# An antibody Fv against a Hymenobacter DUF5659 protein

Our target is a DUF5659 domain-containing protein from Hymenobacter, or possibly just one domain of it. Its site is a face of beta strands and the loops around them.

Here is the target: MSAFYQPTAELLLALGFTRFASPPRQARFSRPSACGLETIVLYDDGELTLLENVDSQLLYSFQGRLASEAEFRVLLRQVNWAAEG

And here is the starting Fv: VH: DVQLQESGPSLVKPSQTLSLTCSVTGDSISGKFWSWIRKFPGNRLEYMGYVKSEETTFYNPSLKSRISITRDTSKNQYYLDLNSVTTEDTATYYCANISLEYWGQGTLVTVSA VL: DIVLTQSPATLSVTPGNSVSLSCRASQSVEFFLHWYQQKSHESPRLLIKYIAIRQSGIPSRFSGSGSGTDFTLSINSVETEDFGMYFCQQGLNDHLTFGGGTKLEIK

The two are predicted to dock like this:
């Protein structure tokens, strides 16, 4: 399988994400942020997309593959800091 | 890094089955989703469907009774079978990964009597 | 089917000028809207995912915007290598659909 880290649904739920309408080819999660909406889209090949939108404007995005949960948690902190601006 | 290549006949007679192979190198096809797309004369693109494993497929409703997408993990290949073709199935056929980031070069299939 | 309507069908531009290409969806596709370039005798090339995320190797002169049903691909200071077809594609569900394309050609 992929050598890349992908967060589990359990972890994302624990972090306040809610799963929303997802086709079989990907998993989709979102949560409220301080001023908008944070969305994660996961493909089975390990690709992760994270979006932070406020009033239909994209404030921050990440797309890539992660090596560990520690990297994922760093990513979430970076997005939160960017969104507070 | 991932490469896909289509192969199969370039000419098919009406009512026959169009059968194409996608050979994948640089990654294993097992456990992942793989797509077929076609482009008609006039630049219209149509998503045909995907296969992940024997248990999970998607077929475009416009093709549902005629299409089958299968795979052979030992050969690292996946396949398109389109039954009962007509001249309206003349198109360039592409294989691609699920995110449509990596595409084969495409193969033109002409359906003609 | 979710229909994507692209306009204009053809866009003639002098290199160095900027252009905007429109894609409108028959219903909301949220942010599951992507853009491709296809040059003659080549396979489609993914430019932008999720409205605005430029893919690796795509020049910064390409940018995307929009939401819901109304989306725009912008090309600032068009270069000669940019001429070709541009397609939008929605991925809201498994029945992926493409727009009819905009041809970008030299004026």
């Amino acid at each position: 399988m992929s050598a890349f880290y992908q967060p589990t649904a359990e972890l994302l739920l624990a972090l306040g994400f809610t799963r929303f309408a997802s086709p079989p080819r990907q998993a989709r999660f979102s949560r409220p942020s301080a001023c908008g909406l944070e969305t994660i889209v996961l493909y089975d090949d390990g690709e992760l997309t994270l979006l932070e939108n406020v009033d239909s404007q994209l404030l921050y995005s990440f797309q890539g593959r992660l090596a560990s949960e520690a990297e994922f948690r760093v990513l979430l902190r970076q997005v939160n800091w960017a969104a507070e601006g | 890094d991932v490469q896909l290549q289509e192969s199969g006949p370039s000419l098919v007679k009406p009512s026959q089955t169009l059968s194409l192979t996608c050979s994948v190198t640089g990654d294993s096809i097992s456990g992942k989703f793989w797509s077929w797309i076609r482009k008609f004369p006039g630049n219209r693109l149509e998503y045909m469907g995907y296969v992940k494993s024997e248990e999970t497929t998607f077929y475009n409703p416009s093709l549902k009774s005629r299409i089958s997408i299968t795979r052979d993990t030992s050969k690292n290949q996946y396949y398109l079978d389109l039954n009962s073709v007509t001249t309206e199935d003349t198109a360039t056929y592409y294989c691609a990964n699920i995110s449509l980031e990596y595409w084969g070069q495409g193969t033109l299939v002409t359906v003609s009597a | 089917d979710i229909v994507l309507t692209q306009s204009p069908a053809t866009l003639s531009v002098t290199p160095g000028n900027s252009v905007s290409l429109s894609c409108r969806a028959s219903q909301s596709v949220e942010f599951f809207l992507h853009w491709y370039q296809q040059k003659s005798h080549e396979s489609p090339r993914l430019l932008i995912k999720y409205i605005a995320i430029r893919q690796s190797g795509i020049p910064s002169r390409f940018s995307g915007s929009g939401s819901g049903t109304d989306f725009t691909l912008s090309i600032n200071s068009v270069e000669t290598e940019d001429f070709g077809m541009y397609f939008c594609q929605q991925g809201l569900n498994d029945h992926l659909t493409f727009g009819g394309g905009t041809k970008l050609e030299i004026k």

Numbering runs sequentially along each chain. Binder residues carry a VH or VL label, and unlabelled residues are the target's. Every structure and binding effect we discuss comes from computation, with no measurement behind it.

At the outset, VH lies against Pro24, Arg25 and the stretch from Tyr43 to Asp45. VL covers the strands, and its CDR-L3 meets Arg25 and Arg28. Each round mutates the incumbent, the best design so far, and is judged against it.

## Around the Arg25 and Asp44 loops

We begin with VH K32R, which is predicted to be harmless, leaving things about level. Lysine at this CDR-H1 position rests against Asp45, and arginine does the same with the same charge. VL Lys49 loses touch with Gln63, and the starting design remains the incumbent.

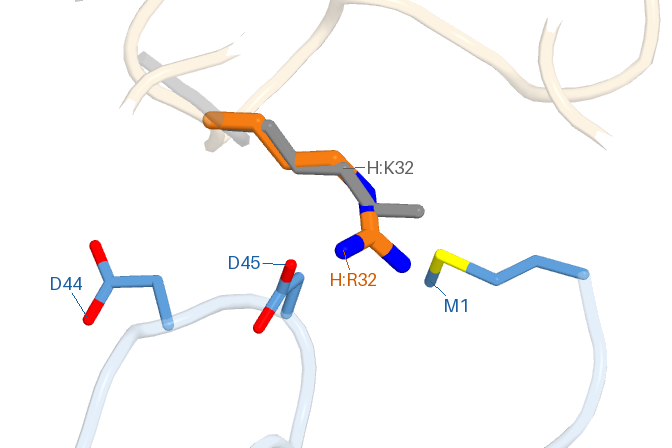
VH K32R beside Asp44 and Asp45, with the old side chain gray, the new one orange and target residues blue. These views use one predicted model apiece and draw its polar contacts as dashes; a bond that most other predictions lack is treated as absent in the text.

Next door, VH F33Y is predicted to be very damaging. The phenylalanine lies against Pro24, Arg25 and Asp44, whereas the tyrosine variant has no reliable binding pose. Only a hydroxyl has been added, so perhaps this spot cannot fit or satisfy a polar group at the ring's tip.

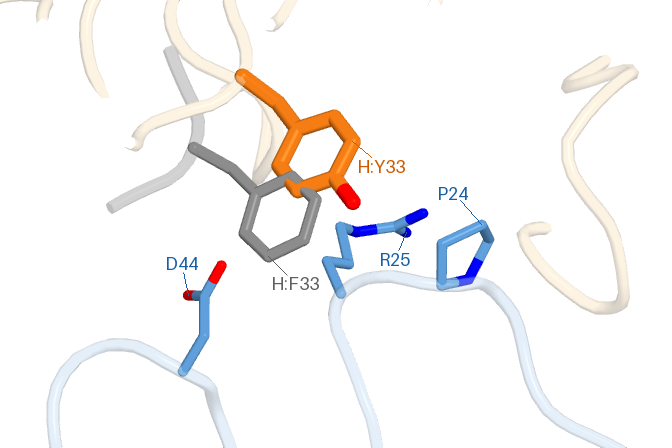
VH F33Y with Pro24, Arg25 and Asp44.

In round three, VH Y50D is predicted to be harmful. This CDR-H2 tyrosine leans on Arg25. An aspartate might seem a natural partner for arginine, but the variant cannot be placed with confidence, and a short acid may be a poor substitute for the ring's broad surface.

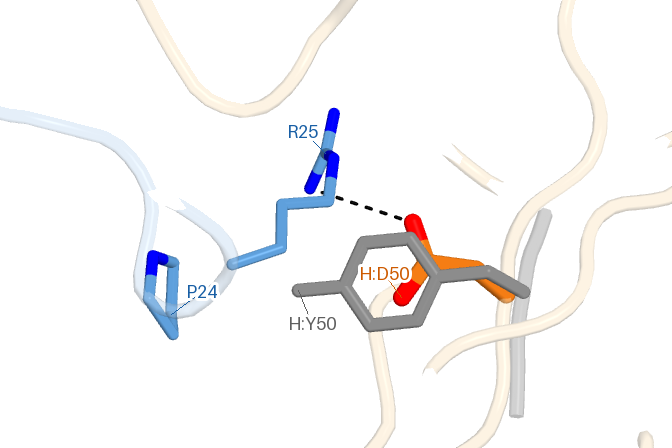
VH Y50D near Pro24 and Arg25.

Pairing VH Y50W with VL D94N is predicted to be severely harmful. Both positions face Arg25: the tyrosine touches it, and the CDR-L3 aspartate forms a salt bridge that neutral asparagine cannot. With no trustworthy pose, we cannot separate the bigger ring from the missing charge.

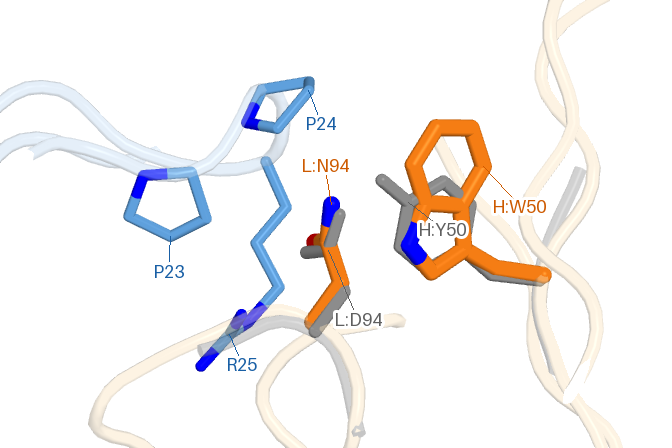
VH Y50W and VL D94N overlaid on the incumbent's pose, near Pro23, Pro24 and Arg25.

VH F33A with VL L96W is likewise predicted to be highly damaging. Alanine removes the ring that meets Pro24, Arg25 and Asp44, while tryptophan adds bulk in CDR-L3 where leucine only grazes Arg25. The pose becomes uncertain, and either a cavity or crowding could be responsible.

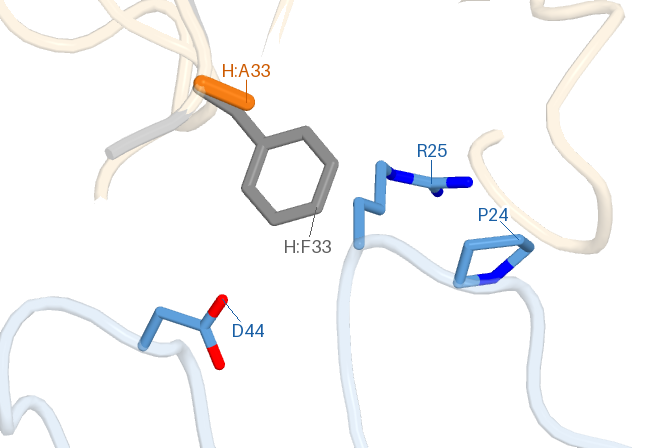
VH F33A overlaid on the incumbent's pose, with Pro24, Arg25 and Asp44.

## Across the strands and their edges

Round six combines VH S99D and VL F32W, and is predicted to be very harmful. In the incumbent, the CDR-H3 serine touches Tyr43, and the CDR-L1 phenylalanine sits against Phe20 and Arg28. No dependable complex emerges. The new acid may be repelled by the target's nearby acids, or the larger ring may not fit.

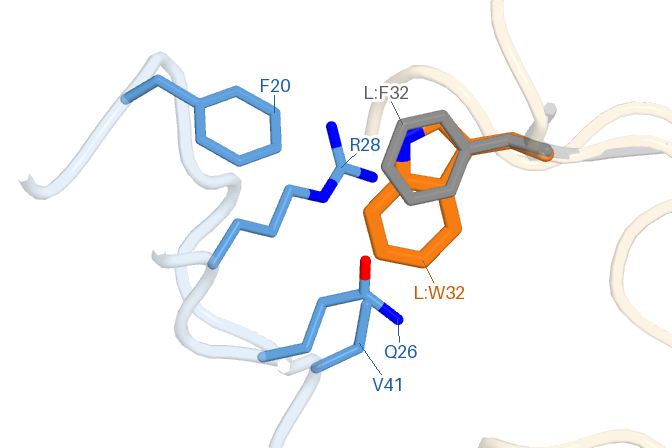
VL F32W overlaid on the incumbent's pose, among Phe20, Gln26, Arg28 and Val41.

VH F33Y returns alongside VL Q55M, and the combination is predicted to be strongly damaging. Methionine cannot reproduce the hydrogen bond from VL Gln55, in CDR-L2, to Gln63, and the pose is again unresolved. But the tyrosine does great harm alone, so we learn little about methionine.

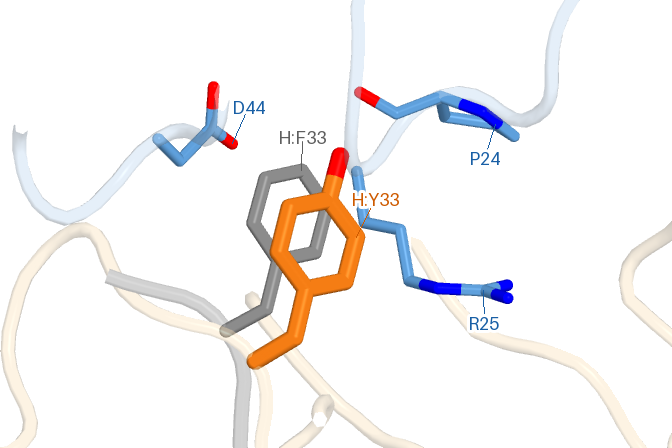
VH F33Y beside Pro24, Arg25 and Asp44.

With VL E30I as its partner, VL Q55M is again predicted to be very harmful. VL Glu30, in CDR-L1, only brushes Phe20, which makes the lost bond to Gln63 a tempting explanation. Still, there is no credible pose to inspect, and removing the glutamate's charge could matter too.

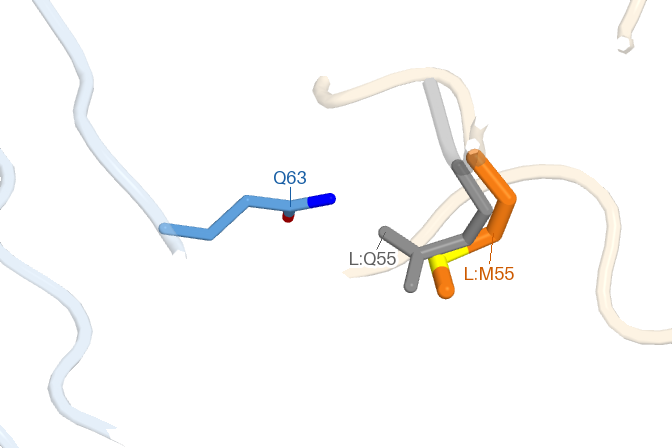
VL Q55M next to Gln63.

Round nine brings VH E101R, which is predicted to be advantageous. The CDR-H3 glutamate sits close to Glu47, negative against negative, and arginine replaces that with a salt bridge. VL Lys49 gives up its own bridge to Glu47 and its contact with Gln63, so relief of repulsion is a likely source of the gain. This becomes the incumbent.

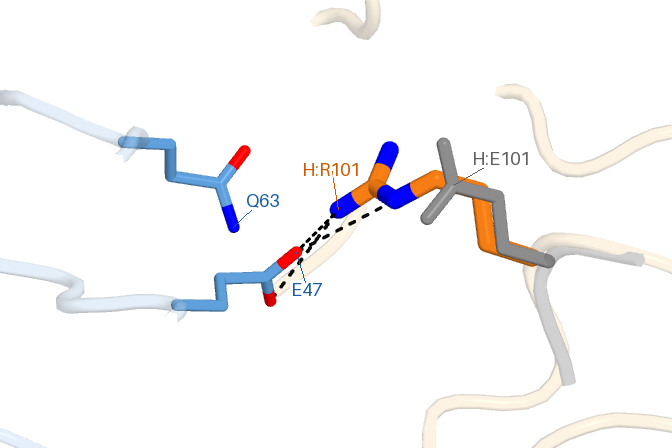
VH E101R with Glu47 and Gln63.

In the same loop, VH I98W is predicted to be badly damaging. Isoleucine nestles against Arg25 and Tyr43, and with tryptophan the binder finds no convincing placement. The space between those target residues is probably too tight for an indole ring.

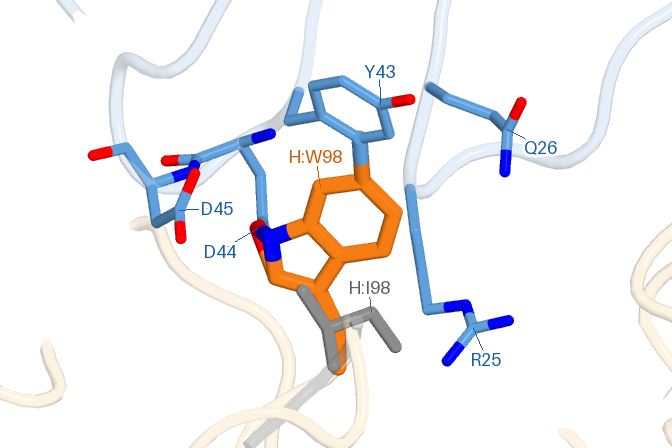
VH I98W amid Arg25, Tyr43, Asp44 and Asp45.

For VL F32P, the change is predicted to be extremely harmful. Proline takes away the ring that lies on Phe20 and Arg28, and it also constrains the CDR-L1 backbone. Either effect could explain why the pose can no longer be trusted.

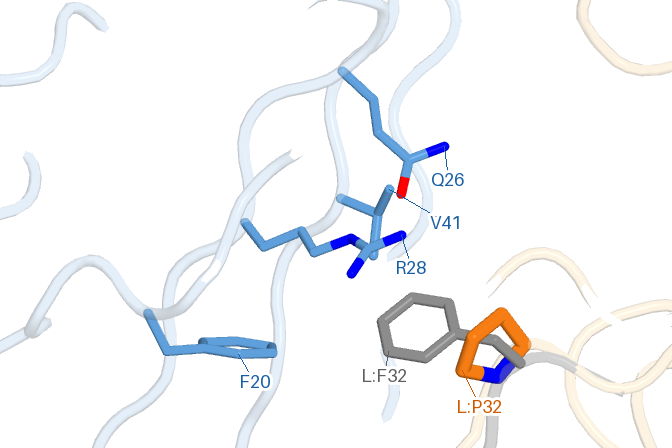
VL F32P overlaid on the incumbent's pose, near Phe20, Arg28 and Val41.

## CDR-L2 and the loops across the interface

VL Y50L is predicted to be tolerated, with little net change. Tyrosine covers Val41, Thr49 and Leu51, and leucine keeps Thr49 and Leu51. Elsewhere, VH loses contacts with Arg25 and Tyr43 but gains them with Asp44, and VL Lys49 bridges to Glu47 again. A ring seems dispensable here, though the incumbent stays.

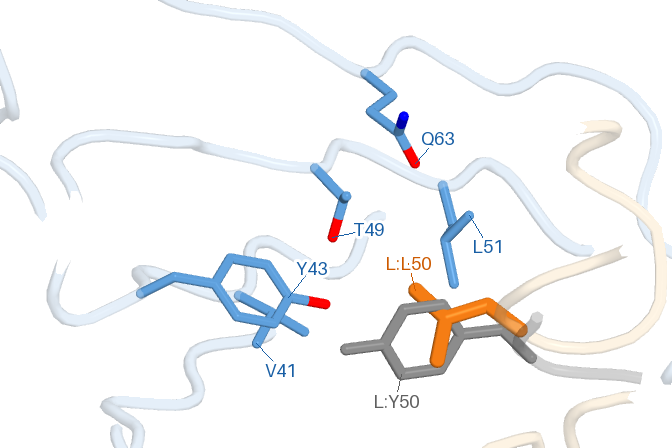
VL Y50L over Val41, Thr49 and Leu51.

Round thirteen joins VH I98S to VL A52W, and is predicted to be greatly helpful. Where alanine scarcely reaches Leu58, tryptophan spreads over Leu51, Asn53, Ser56 and Leu58, and hydrogen-bonds to the Ser56 backbone. The serine lets go of Tyr43, keeps Arg25 and hydrogen-bonds to Asp44, as does the VH Phe33 backbone.

Arg25 meanwhile loses its contact with VH Tyr50 and its backbone bonds from VL Gly91 and VL Asn93. Newly buried surface and better polar pairing plausibly outweigh this, but we cannot divide the credit. Both mutations go forward.

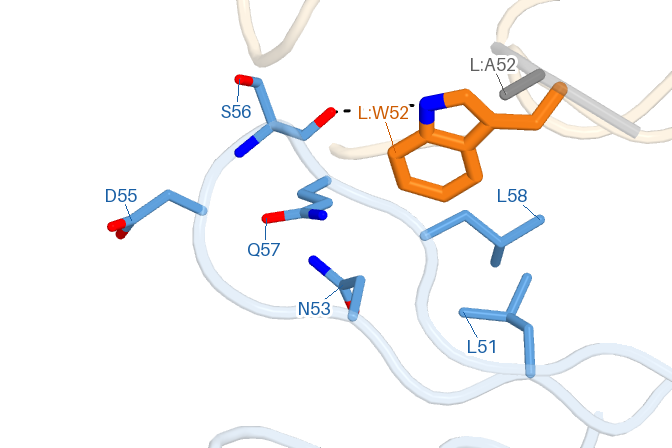
VL A52W with Leu51, Asn53, Ser56 and Leu58.

VL W52L together with VL G91Q is predicted to be heavily damaging. Leucine touches Leu58 and Tyr60, but abandons Leu51, Asn53 and Ser56. The CDR-L3 glutamine retains the backbone bond to Arg28 and adds a hydrogen bond to Tyr43, while neighboring VL residues shift toward Leu58. Losing the indole's coverage may be the cost, though the glutamine could also displace the binder.

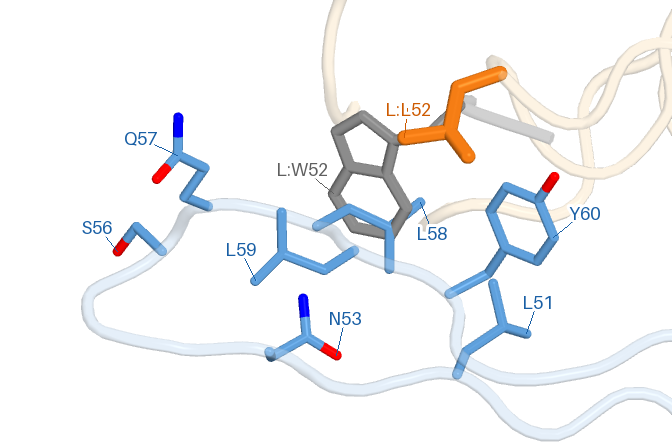
VL W52L among Leu51, Asn53, Ser56, Leu58 and Tyr60.

Now take VH K32R with VL Y50Q, a pair that is predicted to be helpful. Arginine lies against Asp44 and Asp45, where lysine only skims Asp44. Glutamine trades the tyrosine's contacts with Val41 and Leu51 for hydrogen bonds to Tyr43 and Thr49. VL Phe32 picks up Val41, and VL Phe31 reaches Leu37 and Asn53, although VL Trp52 loses its hydrogen bond.

The arginine alone changed little earlier, which points toward the glutamine, but that was a different background. The pair enters the incumbent.

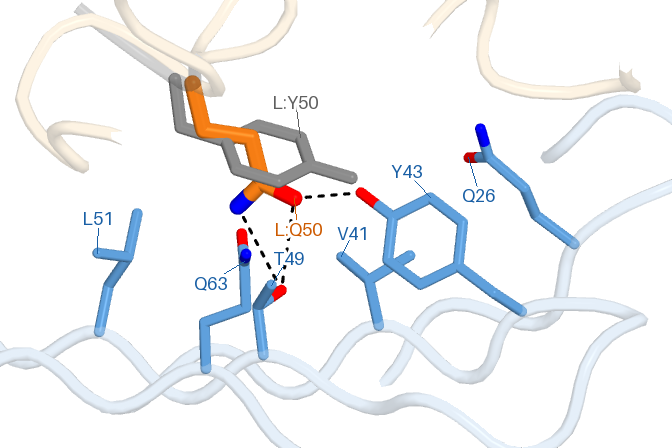
VL Y50Q with Val41, Tyr43, Thr49 and Leu51.

## CDR-L3, CDR-H3 and their surroundings

VH S98G combined with VL D94K is predicted to be severely damaging. By now the serine only lightly touches Arg25 and Asp44, while the aspartate still bridges to Arg25. Lysine would put a positive charge beside that arginine, and glycine could loosen CDR-H3. Without a reliable pose, both remain suspects.

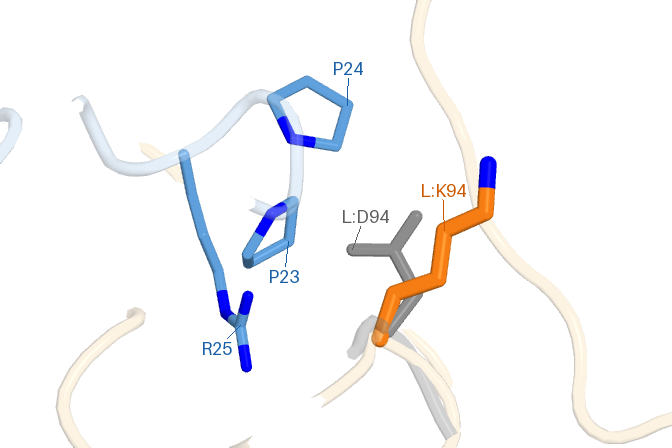
VL D94K overlaid on the incumbent's pose, near Pro23, Pro24 and Arg25.

Another pair, VL W52F and VL D94V, is predicted to be very harmful as well. Phenylalanine offers less surface to the patch from Leu51 to Leu58, and valine cannot form the salt bridge to Arg25. The complex is poorly defined. Every variant lacking VL Asp94 has fared badly, though always in company with a second mutation.

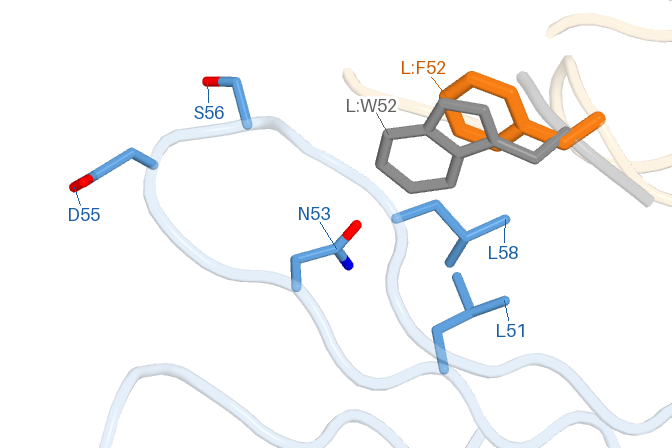
VL W52F beside Leu51, Asn53, Ser56 and Leu58.

VH S99W is predicted to be harmless, with no clear gain. Serine touches Tyr43; tryptophan extends to Asp45 and Glu47 too, and hydrogen-bonds to Asp45. The VH Ser98 backbone also bonds to Arg25. However, VH Arg101 and VL Lys49 both lose their salt bridges to Glu47, which may cancel the benefit. The incumbent is unchanged.

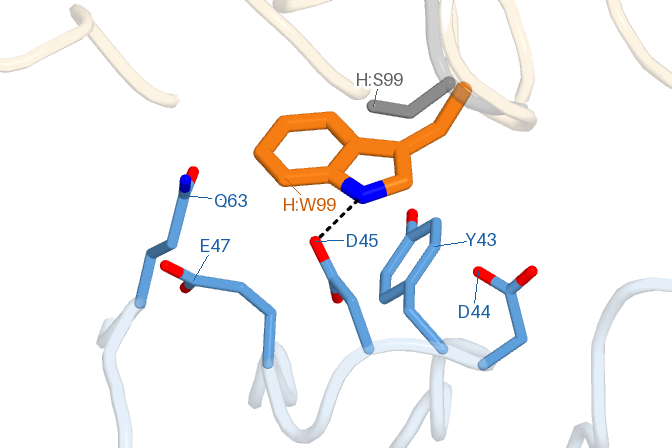
VH S99W with Tyr43, Asp45 and Glu47.

## What the target asks of a binder

The best design overall comes from round fifteen, and carries VH K32R, I98S and E101R with VL Y50Q and A52W. It is predicted to bind far better than the start, with a confidently modelled interface.

Its sequence is: VH: DVQLQESGPSLVKPSQTLSLTCSVTGDSISGRFWSWIRKFPGNRLEYMGYVKSEETTFYNPSLKSRISITRDTSKNQYYLDLNSVTTEDTATYYCANSSLRYWGQGTLVTVSA VL: DIVLTQSPATLSVTPGNSVSLSCRASQSVEFFLHWYQQKSHESPRLLIKQIWIRQSGIPSRFSGSGSGTDFTLSINSVETEDFGMYFCQQGLNDHLTFGGGTKLEIK

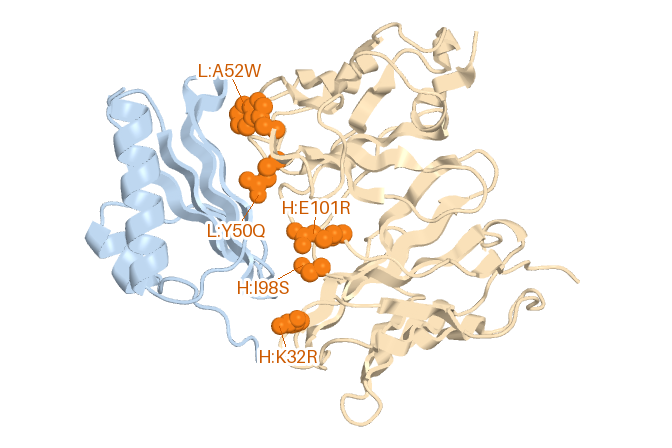
The final complex, with the target pale blue, the binder pale orange and side chains that differ from the start as orange spheres.

The predictions favor complementary charges. Glu47 pairs with VH Arg101 and the framework residue VL Lys49, and the benefit of arginine over glutamate is the one gain isolated by a single mutation. Asp44 and Asp45 accept a basic residue at VH 32. Arg25 pairs with VL Asp94, while the CDR-L3 backbone holds both Arg25 and Arg28.

They also favor particular rings: VH Phe33 and VH Tyr50 against the Arg25 loop, VL Phe32 on Phe20 and Arg28, and VL Trp52 across Leu51, Asn53, Ser56 and Leu58. Polar side chains appear to suit VL 50, where glutamine bonds to Tyr43 and Thr49, and VL 55, facing Gln63, while a small serine fits at VH 98. The support for these polar choices, VL Trp52 and VL Asp94 comes from paired mutations, so hold it more loosely.

Finally, the predictions argue against tyrosine at VH 33, aspartate at VH 50, tryptophan at VH 98, proline at VL 32 and an acid facing Glu47. Extra bulk looks most promising where it covers unused surface without disturbing existing salt bridges.